Mutations in a minibinder against a Lactobacillus PucR helix-turn-helix domain-containing protein

The surface covered by the binder is largely helical, with a few loop residues, and mixes aliphatic and aromatic side chains with histidines and acidic groups. It belongs to the PucR C-terminal helix-turn-helix domain-containing protein of Lactobacillus sp. CBA3605, and the sequence used here may represent a single domain of that protein. The binder is a 71-residue helical minibinder.

Target sequence: MERQLFDQDHKQAIGTISHSLLPQLATLHRHELTTLADDCLANTDNQQLIIALYQTQGNVRQAATHLFLHRNTLLYRIDKFERCSGFNLKSMDDLVYCYLLTLAQVTN

Starting binder sequence: SDSEDKELLKELISAVAAIIEAKKQGKDEEEIEELVKEFEDLKKELEKSGKPEYQSLIESLEPIVDEPLNS

The predicted pose of the binder on its target:
């Protein structure tokens, strides 16, 4: 079976959980989630990258526009973040998790 | 290990999202039960670590899995 069908359903489900649940989890579990964030996720440039990718639903061109970067520069930063953190921000599962940890660190 | 735990946490959140979406789409009870079993398996693996921060997150997610969705 092609994984394309599961990926589309999974992406849609994650979009739903992100709008209603992630801010609540980040608020309720701020301390715990901040402890889970490593130095890569504590880096402000990486946090801005994650937020831009999340806000554009993983669209690299739009995220690059949000950050005033060329597309290739944004792809380089995604690769650098993966080498540091082990998370691939082009994967929606990885992006949502990294975004949750980012919300815990940057939201009051 | 910490990297294995991070993968399990990511998968746990994704499993909750899949359950919520399956209930909204009206998937049958057997299919939803399979997704819930995946959540329970991931929960058990995370609980082996004994870390209270994982247990706290699990406790916040369990009611969402058990809640009947009105949407």
């Amino acid at each position: 079976m092609e994984r394309q069908l599961f990926d589309q359903d999974h992406k849609q489900a994650i979009g739903t959980i992100s709008h209603s649940l992630l801010p609540q989890l980040a608020t309720l579990h701020r301390h715990e989630l901040t402890t889970l964030a490593d130095d890569c996720l504590a880096n402000t440039d990486n946090q801005q990258l994650i937020i831009a990718l999340y806000q554009t639903q993983g669209n690299v061109r739009q995220a690059a526009t949000h950050l005033f970067l060329h597309r290739n520069t944004l792809l380089y930063r995604i690769d650098k973040f993966e080498r540091c953190s082990g998370f691939n921000l082009k994967s929606m599962d990885d992006l949502v998790y990294c975004y949750l940890l980012t919300l815990a660190q940057v939201t009051n | 290990s910490d990297s294995e735990d991070k993968e399990l946490l990511k998968e746990l959140i994704s499993a909750v999202a899949a359950i919520i979406e399956a209930k909204k789409q009206g998937k049958d009870e057997e299919e939803i039960e399979e997704l819930v079993k995946e959540f329970e398996d991931l929960k058990k693996e995370l609980e082996k670590s004994g870390k209270p921060e994982y247990q706290s997150l699990i406790e916040s997610l369990e009611p969402i899995v058990d809640e009947p969705l009105n949407s």

All structures and effects on binding described here come from computation, and none from experiment. Each mutant is made from, and compared with, the parent sequence, meaning the best-ranked design at that point. Mutated positions always refer to the binder.

The first mutant combines S to F at position 3, L to F at position 9 and I to M at position 64. It ranks better than the starting sequence. The starting binder cannot be placed reliably on the target, whereas the mutant docks through helices 1 and 3. In helix 1, F9 lies against target L33, L36, Y97 and L100, and F3 grazes target G86. In helix 3, M64 meets target L21. The broad hydrophobic contact of F9 suggests an anchoring role, although the three mutations are not tested separately. This mutant becomes the parent sequence.

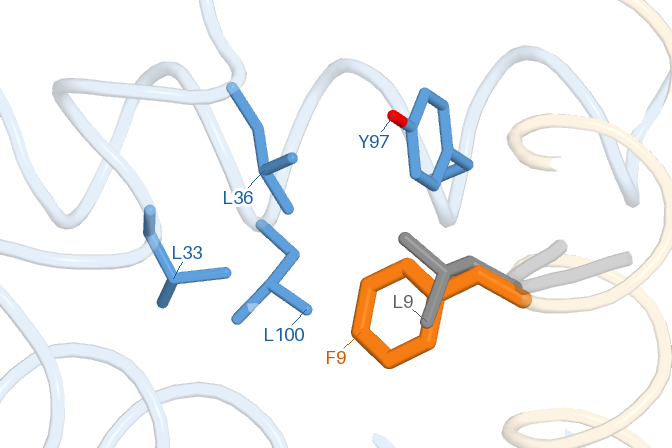
L to F at position 9, with the old side chain in gray, the new one in orange and target L33, L36, Y97 and L100 in blue. Each close-up shows one of several predicted models, with close polar atoms joined by dashes; the description keeps to bonds found in a majority of the models.

M to L at position 64 leaves the ranking essentially unchanged. Both side chains rest on target L21, which suggests that either hydrophobic shape serves here. Elsewhere, binder K6 picks up target Y97 and binder A17 picks up target A13, while binder F9 and V16 lose target L36 and L21, respectively. The parent sequence keeps M64.

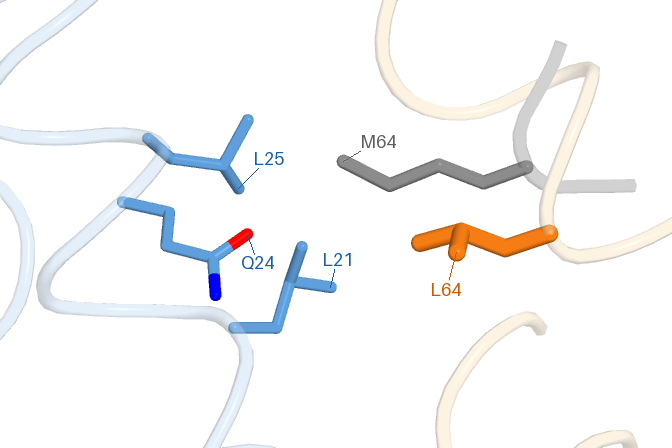
M to L at position 64, beside target L21, Q24 and L25.

L to I at position 57 gives a predicted gain. The leucine in helix 3 touches target H29 and L33, and isoleucine keeps both while adding target E32. Binder I13 also gains target L100 and binder E53 gains target T35, although binder E21 loses target A13. Because the two side chains are isomers, the benefit probably comes from shape, with branching nearer the backbone fitting this target helix more closely. I57 is carried forward.

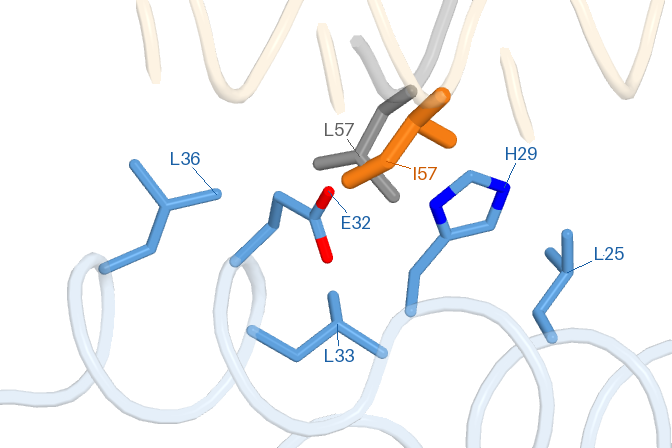
L to I at position 57, with target L25, H29, E32, L33 and L36.

The next mutant carries K to M at position 10 and I to V at positions 13, 20 and 57. The modelled interaction gets much weaker, and no dependable binding mode remains. In the parent sequence, K10 of helix 1 forms a salt bridge with target D94 and lies along target D93 and Y97. Binder I13 touches target L100, binder I57 sits on target H29, E32 and L33, and binder I20 has no consistent partner. Methionine removes the charge and each valine removes a carbon, so lost ion pairing and looser packing may both contribute. None of these mutations is kept.

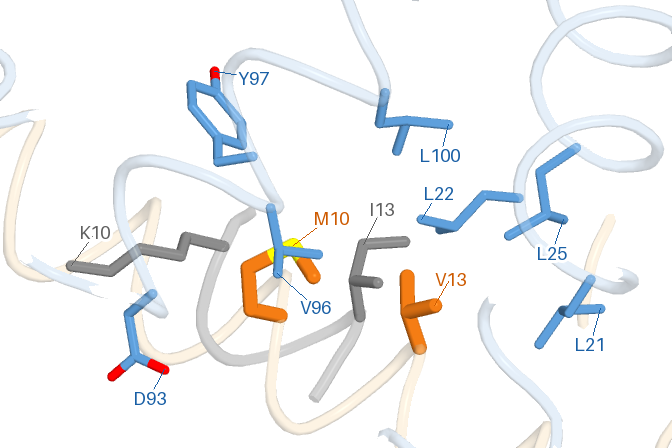
K to M at position 10 and I to V at position 13, with target residues including D93, V96, Y97 and L100.

E to K at position 7, A to D at position 17 and E to R at position 53 together produce a large predicted loss. In the parent sequence, E7 is near the similarly charged target D94, A17 rests on target I17, and E53 lies against target E32, T35 and L36. The mutant has no well-defined position on the target, although charge alone would seem to favor the two new basic residues. An aspartate facing the nonpolar target I17 is one plausible cause, and disturbed packing at position 53 is another. The parent sequence stands.

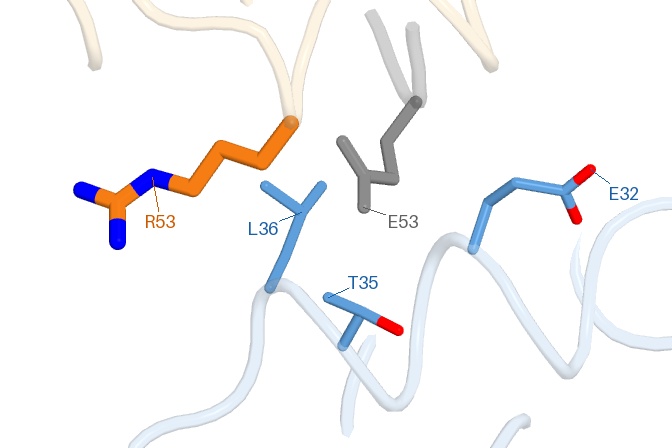
E to R at position 53, next to target E32, T35 and L36.

For K to L at position 6, the predicted effect is strongly negative. This helix 1 lysine pairs with target D38 and lays its side chain against target F87 and Y97. Leucine offers hydrocarbon to the aromatic rings but cannot form the salt bridge, and the binder no longer docks reliably. As a single mutation, it establishes that position 6 is sensitive, probably because of the charge and reach of lysine. K6 is retained.

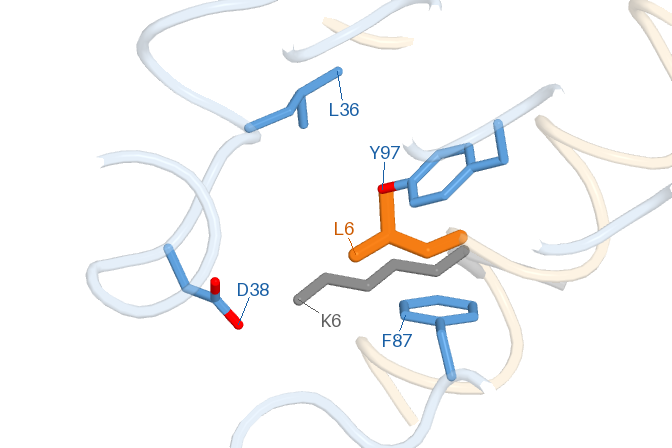
K to L at position 6, overlaid on the parent complex, with target L36, D38, F87 and Y97.

S to A at position 56 is about neutral in its predicted effect. The serine in helix 3 makes hydrogen bonds to target H29 and E32, whereas alanine keeps only the packing against target E32. These bonds apparently add little net benefit, perhaps because water can satisfy the same groups. The parent sequence is unchanged.

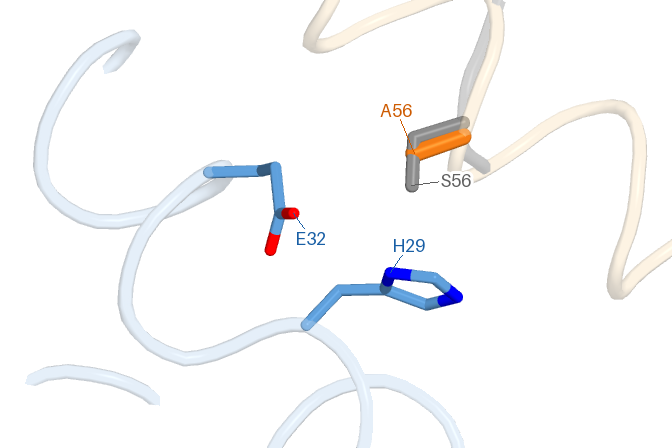
S to A at position 56, beside target H29 and E32.

A mutant with K to L at position 6, S to N at position 14 and E to N at position 53 ranks far worse. Its placement is too uncertain to assign contacts. The replaced residues supply the salt bridge to target D38, a hydrogen bond to target D93, and packing against target E32, T35 and L36, respectively. Leucine at position 6 causes a large predicted loss by itself, so little can be concluded about either asparagine. The mutant is set aside.

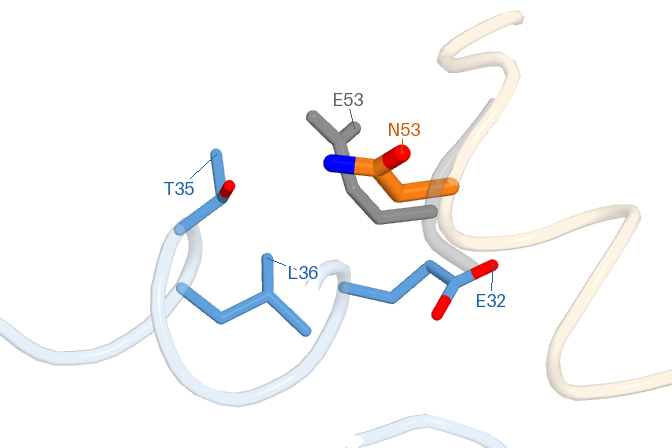
E to N at position 53, overlaid on the parent complex, with target E32, T35 and L36.

Combining F to Q at position 9, E to Y at position 21, E to Q at position 53 and L to V at position 61 makes the modelled interaction much weaker. No reliable complex emerges. In the parent sequence, F9 contacts target L33, Y97 and L100, L61 contacts target L25, E53 lies on target E32, T35 and L36, and E21 only brushes target T16. A polar amide in the hydrophobic site of F9 is a likely liability, and valine may fall short of target L25, but the contributions cannot be separated. The parent sequence is kept.

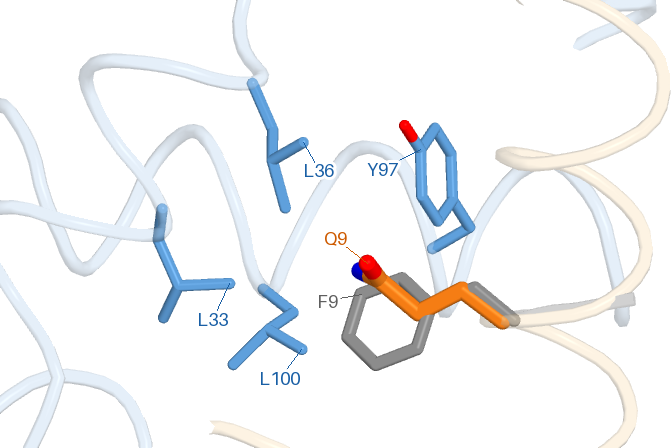
F to Q at position 9, overlaid on the parent complex, with target L33, L36, Y97 and L100.

Another mutant has K to I at position 6, F to Q at position 9, E to K at position 53 and S to T at position 56. The predicted loss is large, and the binding mode becomes indeterminate. Helix 1 gives up both the charge that pairs with target D38 and the ring that meets target L33, Y97 and L100. Those changes could account for the result, leaving the effects of the two helix 3 mutations near target E32 unresolved. Nothing is carried forward.

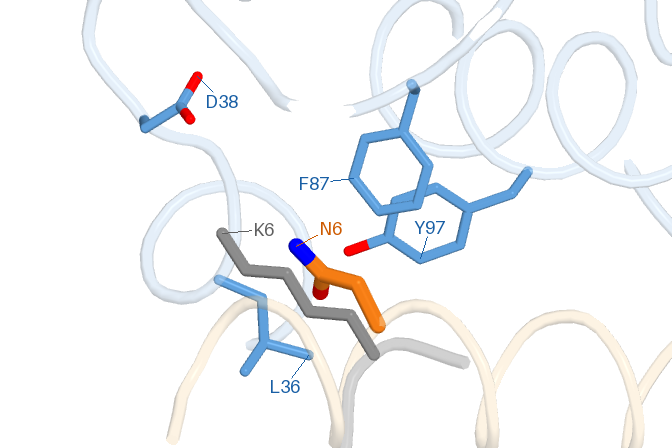

K to N at position 6, overlaid on the parent complex, with target L36, D38, F87 and Y97.Immediately before that combination in the series, and made from the same parent sequence, comes K to N at position 6 alone, which also ranks far worse. Asparagine is polar but short and uncharged, and the mutant has no trustworthy placement. Polarity alone thus seems unable to replace the contacts of lysine with target D38, F87 and Y97, and this mutation is not kept. The result supports the inference that losing K6 could by itself explain the combination containing I6 and Q9.



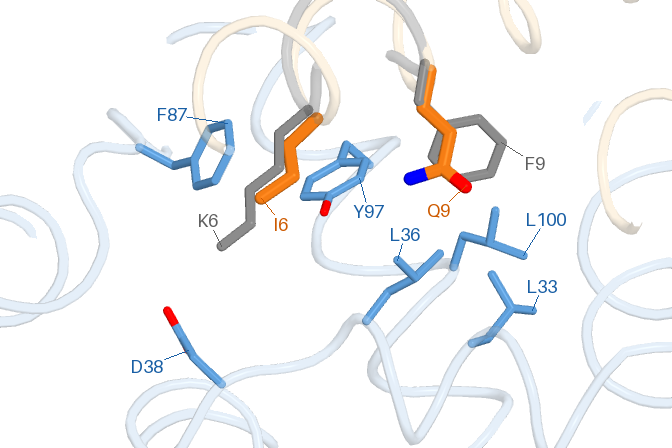
F to Q at position 9 and K to I at position 6, overlaid on the parent complex, with target L33, L36, D38, F87, Y97 and L100.

With K to Y at position 10, I to M at position 13, E to L at position 21 and I to E at position 57, the predicted effect is strongly negative. The binder again lacks a settled orientation. Tyrosine cannot preserve the salt bridge to target D94, and glutamate would bring a negative charge next to target E32 and L33. Either could be responsible, as could altered packing of position 13 on target L100, while binder E21 has only a marginal contact with target T16 to lose. The parent sequence remains in place.

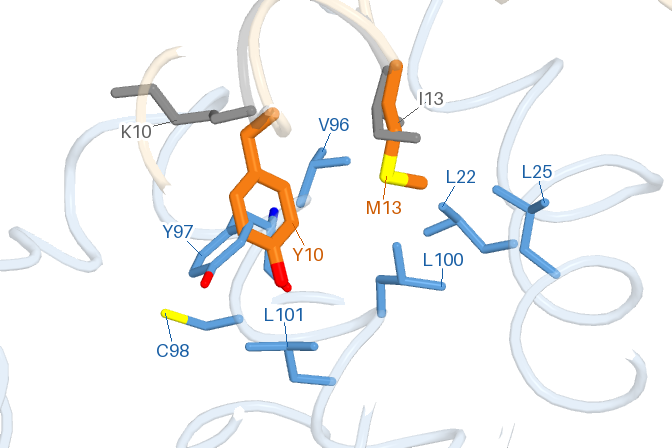
K to Y at position 10 and I to M at position 13, overlaid on the parent complex, with target residues including V96, Y97, L100 and L101.

F to S at position 3, K to L at position 6, Q to L at position 25 and I to N at position 57 jointly give a large predicted loss. No clear binding mode is found. In the parent sequence, F3 covers target G86 and F87, I57 contacts target H29, E32 and L33, and Q25 has no persistent contact. The polar replacements may erode packing, but leucine at position 6 is already enough to explain the outcome. The mutant is discarded.

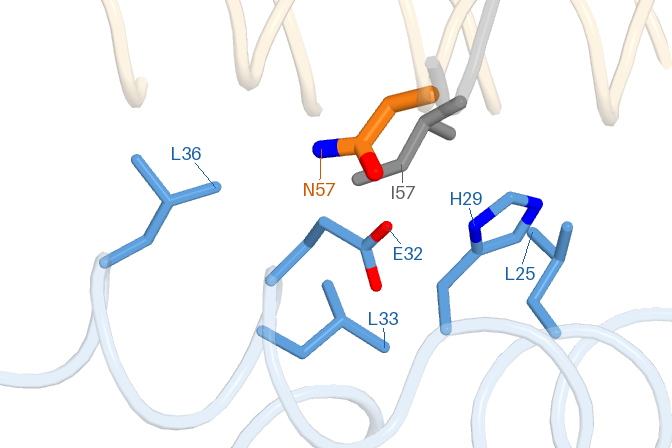
I to N at position 57, overlaid on the parent complex, with target L25, H29, E32, L33 and L36.

After K to W at position 6, the modelled interaction is far weaker. Tryptophan might be expected to suit target F87 and Y97, yet the mutant cannot be positioned with confidence. The indole has no charge to offer target D38 and may also be too bulky. Lysine stays.

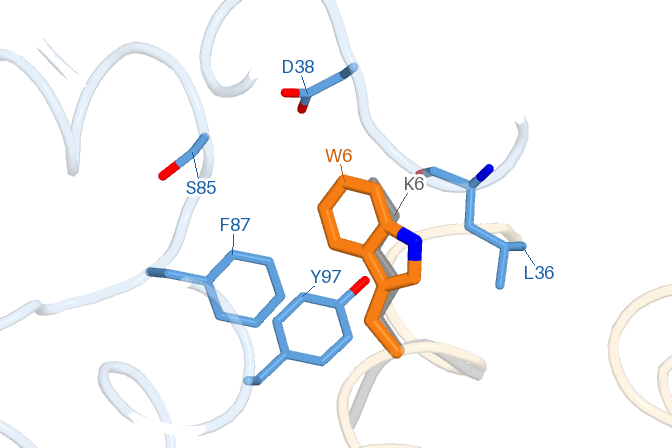
K to W at position 6, overlaid on the parent complex, with target L36, D38, S85, F87 and Y97.

S to I at position 14 yields a large predicted gain. The serine in helix 1 makes a hydrogen bond to target D93. Isoleucine instead packs against that residue and reaches target I14 and V96, while binder E21 regains target A13. Covering this nonpolar patch appears to be worth much more than the hydrogen bond it replaces. The mutant becomes the parent sequence.

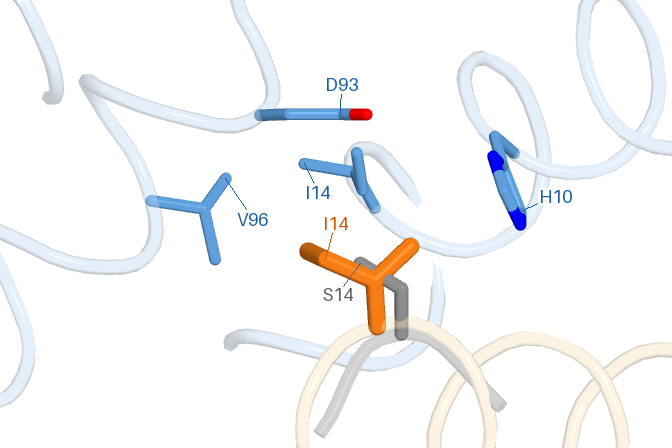
S to I at position 14, with target H10, I14, D93 and V96.

A mutant with E to K at position 7, E to S at position 21, S to A at position 56 and D to N at position 66 ranks better. The local contacts do not readily explain why. Position 7 only grazes target F87 before and after, and position 66 has no steady partner. Binder S21 keeps target A13 but not target I17, and binder A56 again forgoes the hydrogen bonds to target H29 and E32. Elsewhere, binder K6 gains packing on target F87 and binder F9 loses target L36. Removing three acidic residues may ease repulsion from the acidic target surface, but no single mutation can be credited. All four are carried forward.

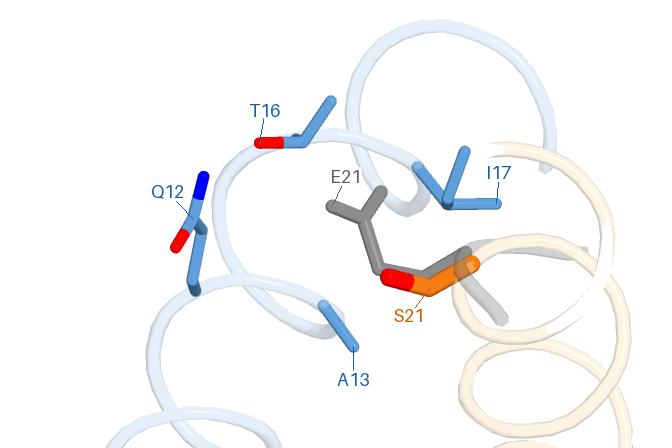
E to S at position 21, beside target Q12, A13, T16 and I17.

K to M at position 6 causes a large predicted loss. Here the binder stays docked, and methionine preserves the contact with target F87 while losing the salt bridge to target D38. Binder F9 regains target L36, and binder I20 loses target I17. Because methionine resembles lysine in length and flexibility, this is the clearest indication that charge matters at position 6. The mutation is not kept.

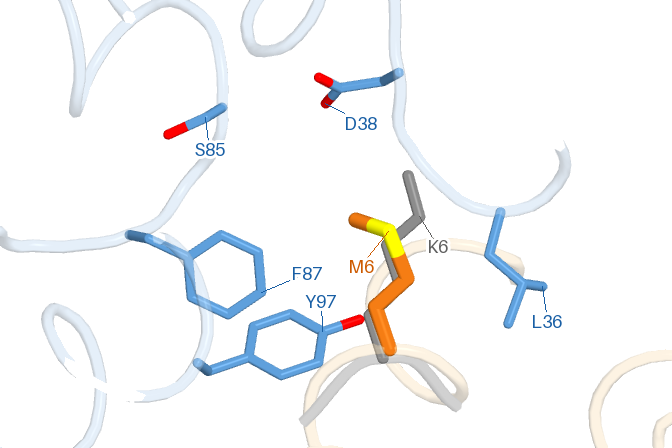
K to M at position 6, with target L36, D38, S85, F87 and Y97.

The best design overall carries F3, K7, F9, I14, S21, A56, I57, M64 and N66 in place of the starting residues. It ranks far better than the starting sequence, and its interface is predicted with confidence.

Final binder sequence: SDFEDKKLFKELIIAVAAIISAKKQGKDEEEIEELVKEFEDLKKELEKSGKPEYQAIIESLEPMVNEPLNS

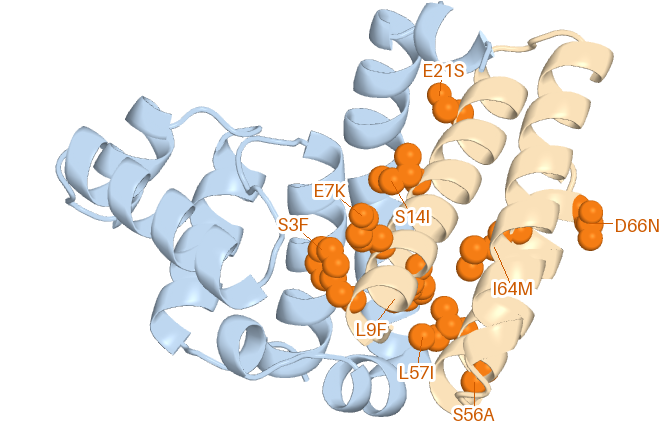
The final complex, with the target in pale blue, the binder in pale orange and the side chains that differ from the start as orange spheres.

The predictions favor a binder that combines hydrophobic packing with two lysines on helix 1. Binder K6 pairs with target D38, and leucine, asparagine, tryptophan and methionine each bring a large predicted loss there. Binder K10 pairs with target D94, although it is only altered alongside other positions. Isoleucine is strongly preferred to serine at position 14, facing target I14 and V96, and preferred to leucine at position 57 of helix 3, facing target H29, E32 and L33. With less direct support, the models favor phenylalanine at position 9 against target L33 and Y97 and at position 3 against target G86 and F87. Nonpolar residues at binder positions 13, 16, 17, 20, 61 and 64 complete the hydrophobic face, with methionine and leucine about equivalent at 64. Position 56 needs no hydroxyl, and a less acidic binder may help.

The clearest change to avoid is loss of the positive charge at position 6. Polar or charged residues at positions 9, 17 and 57, shorter aliphatic side chains, and replacement of binder K10 or E53 also accompany large predicted losses, but only in combinations, so their individual costs remain uncertain.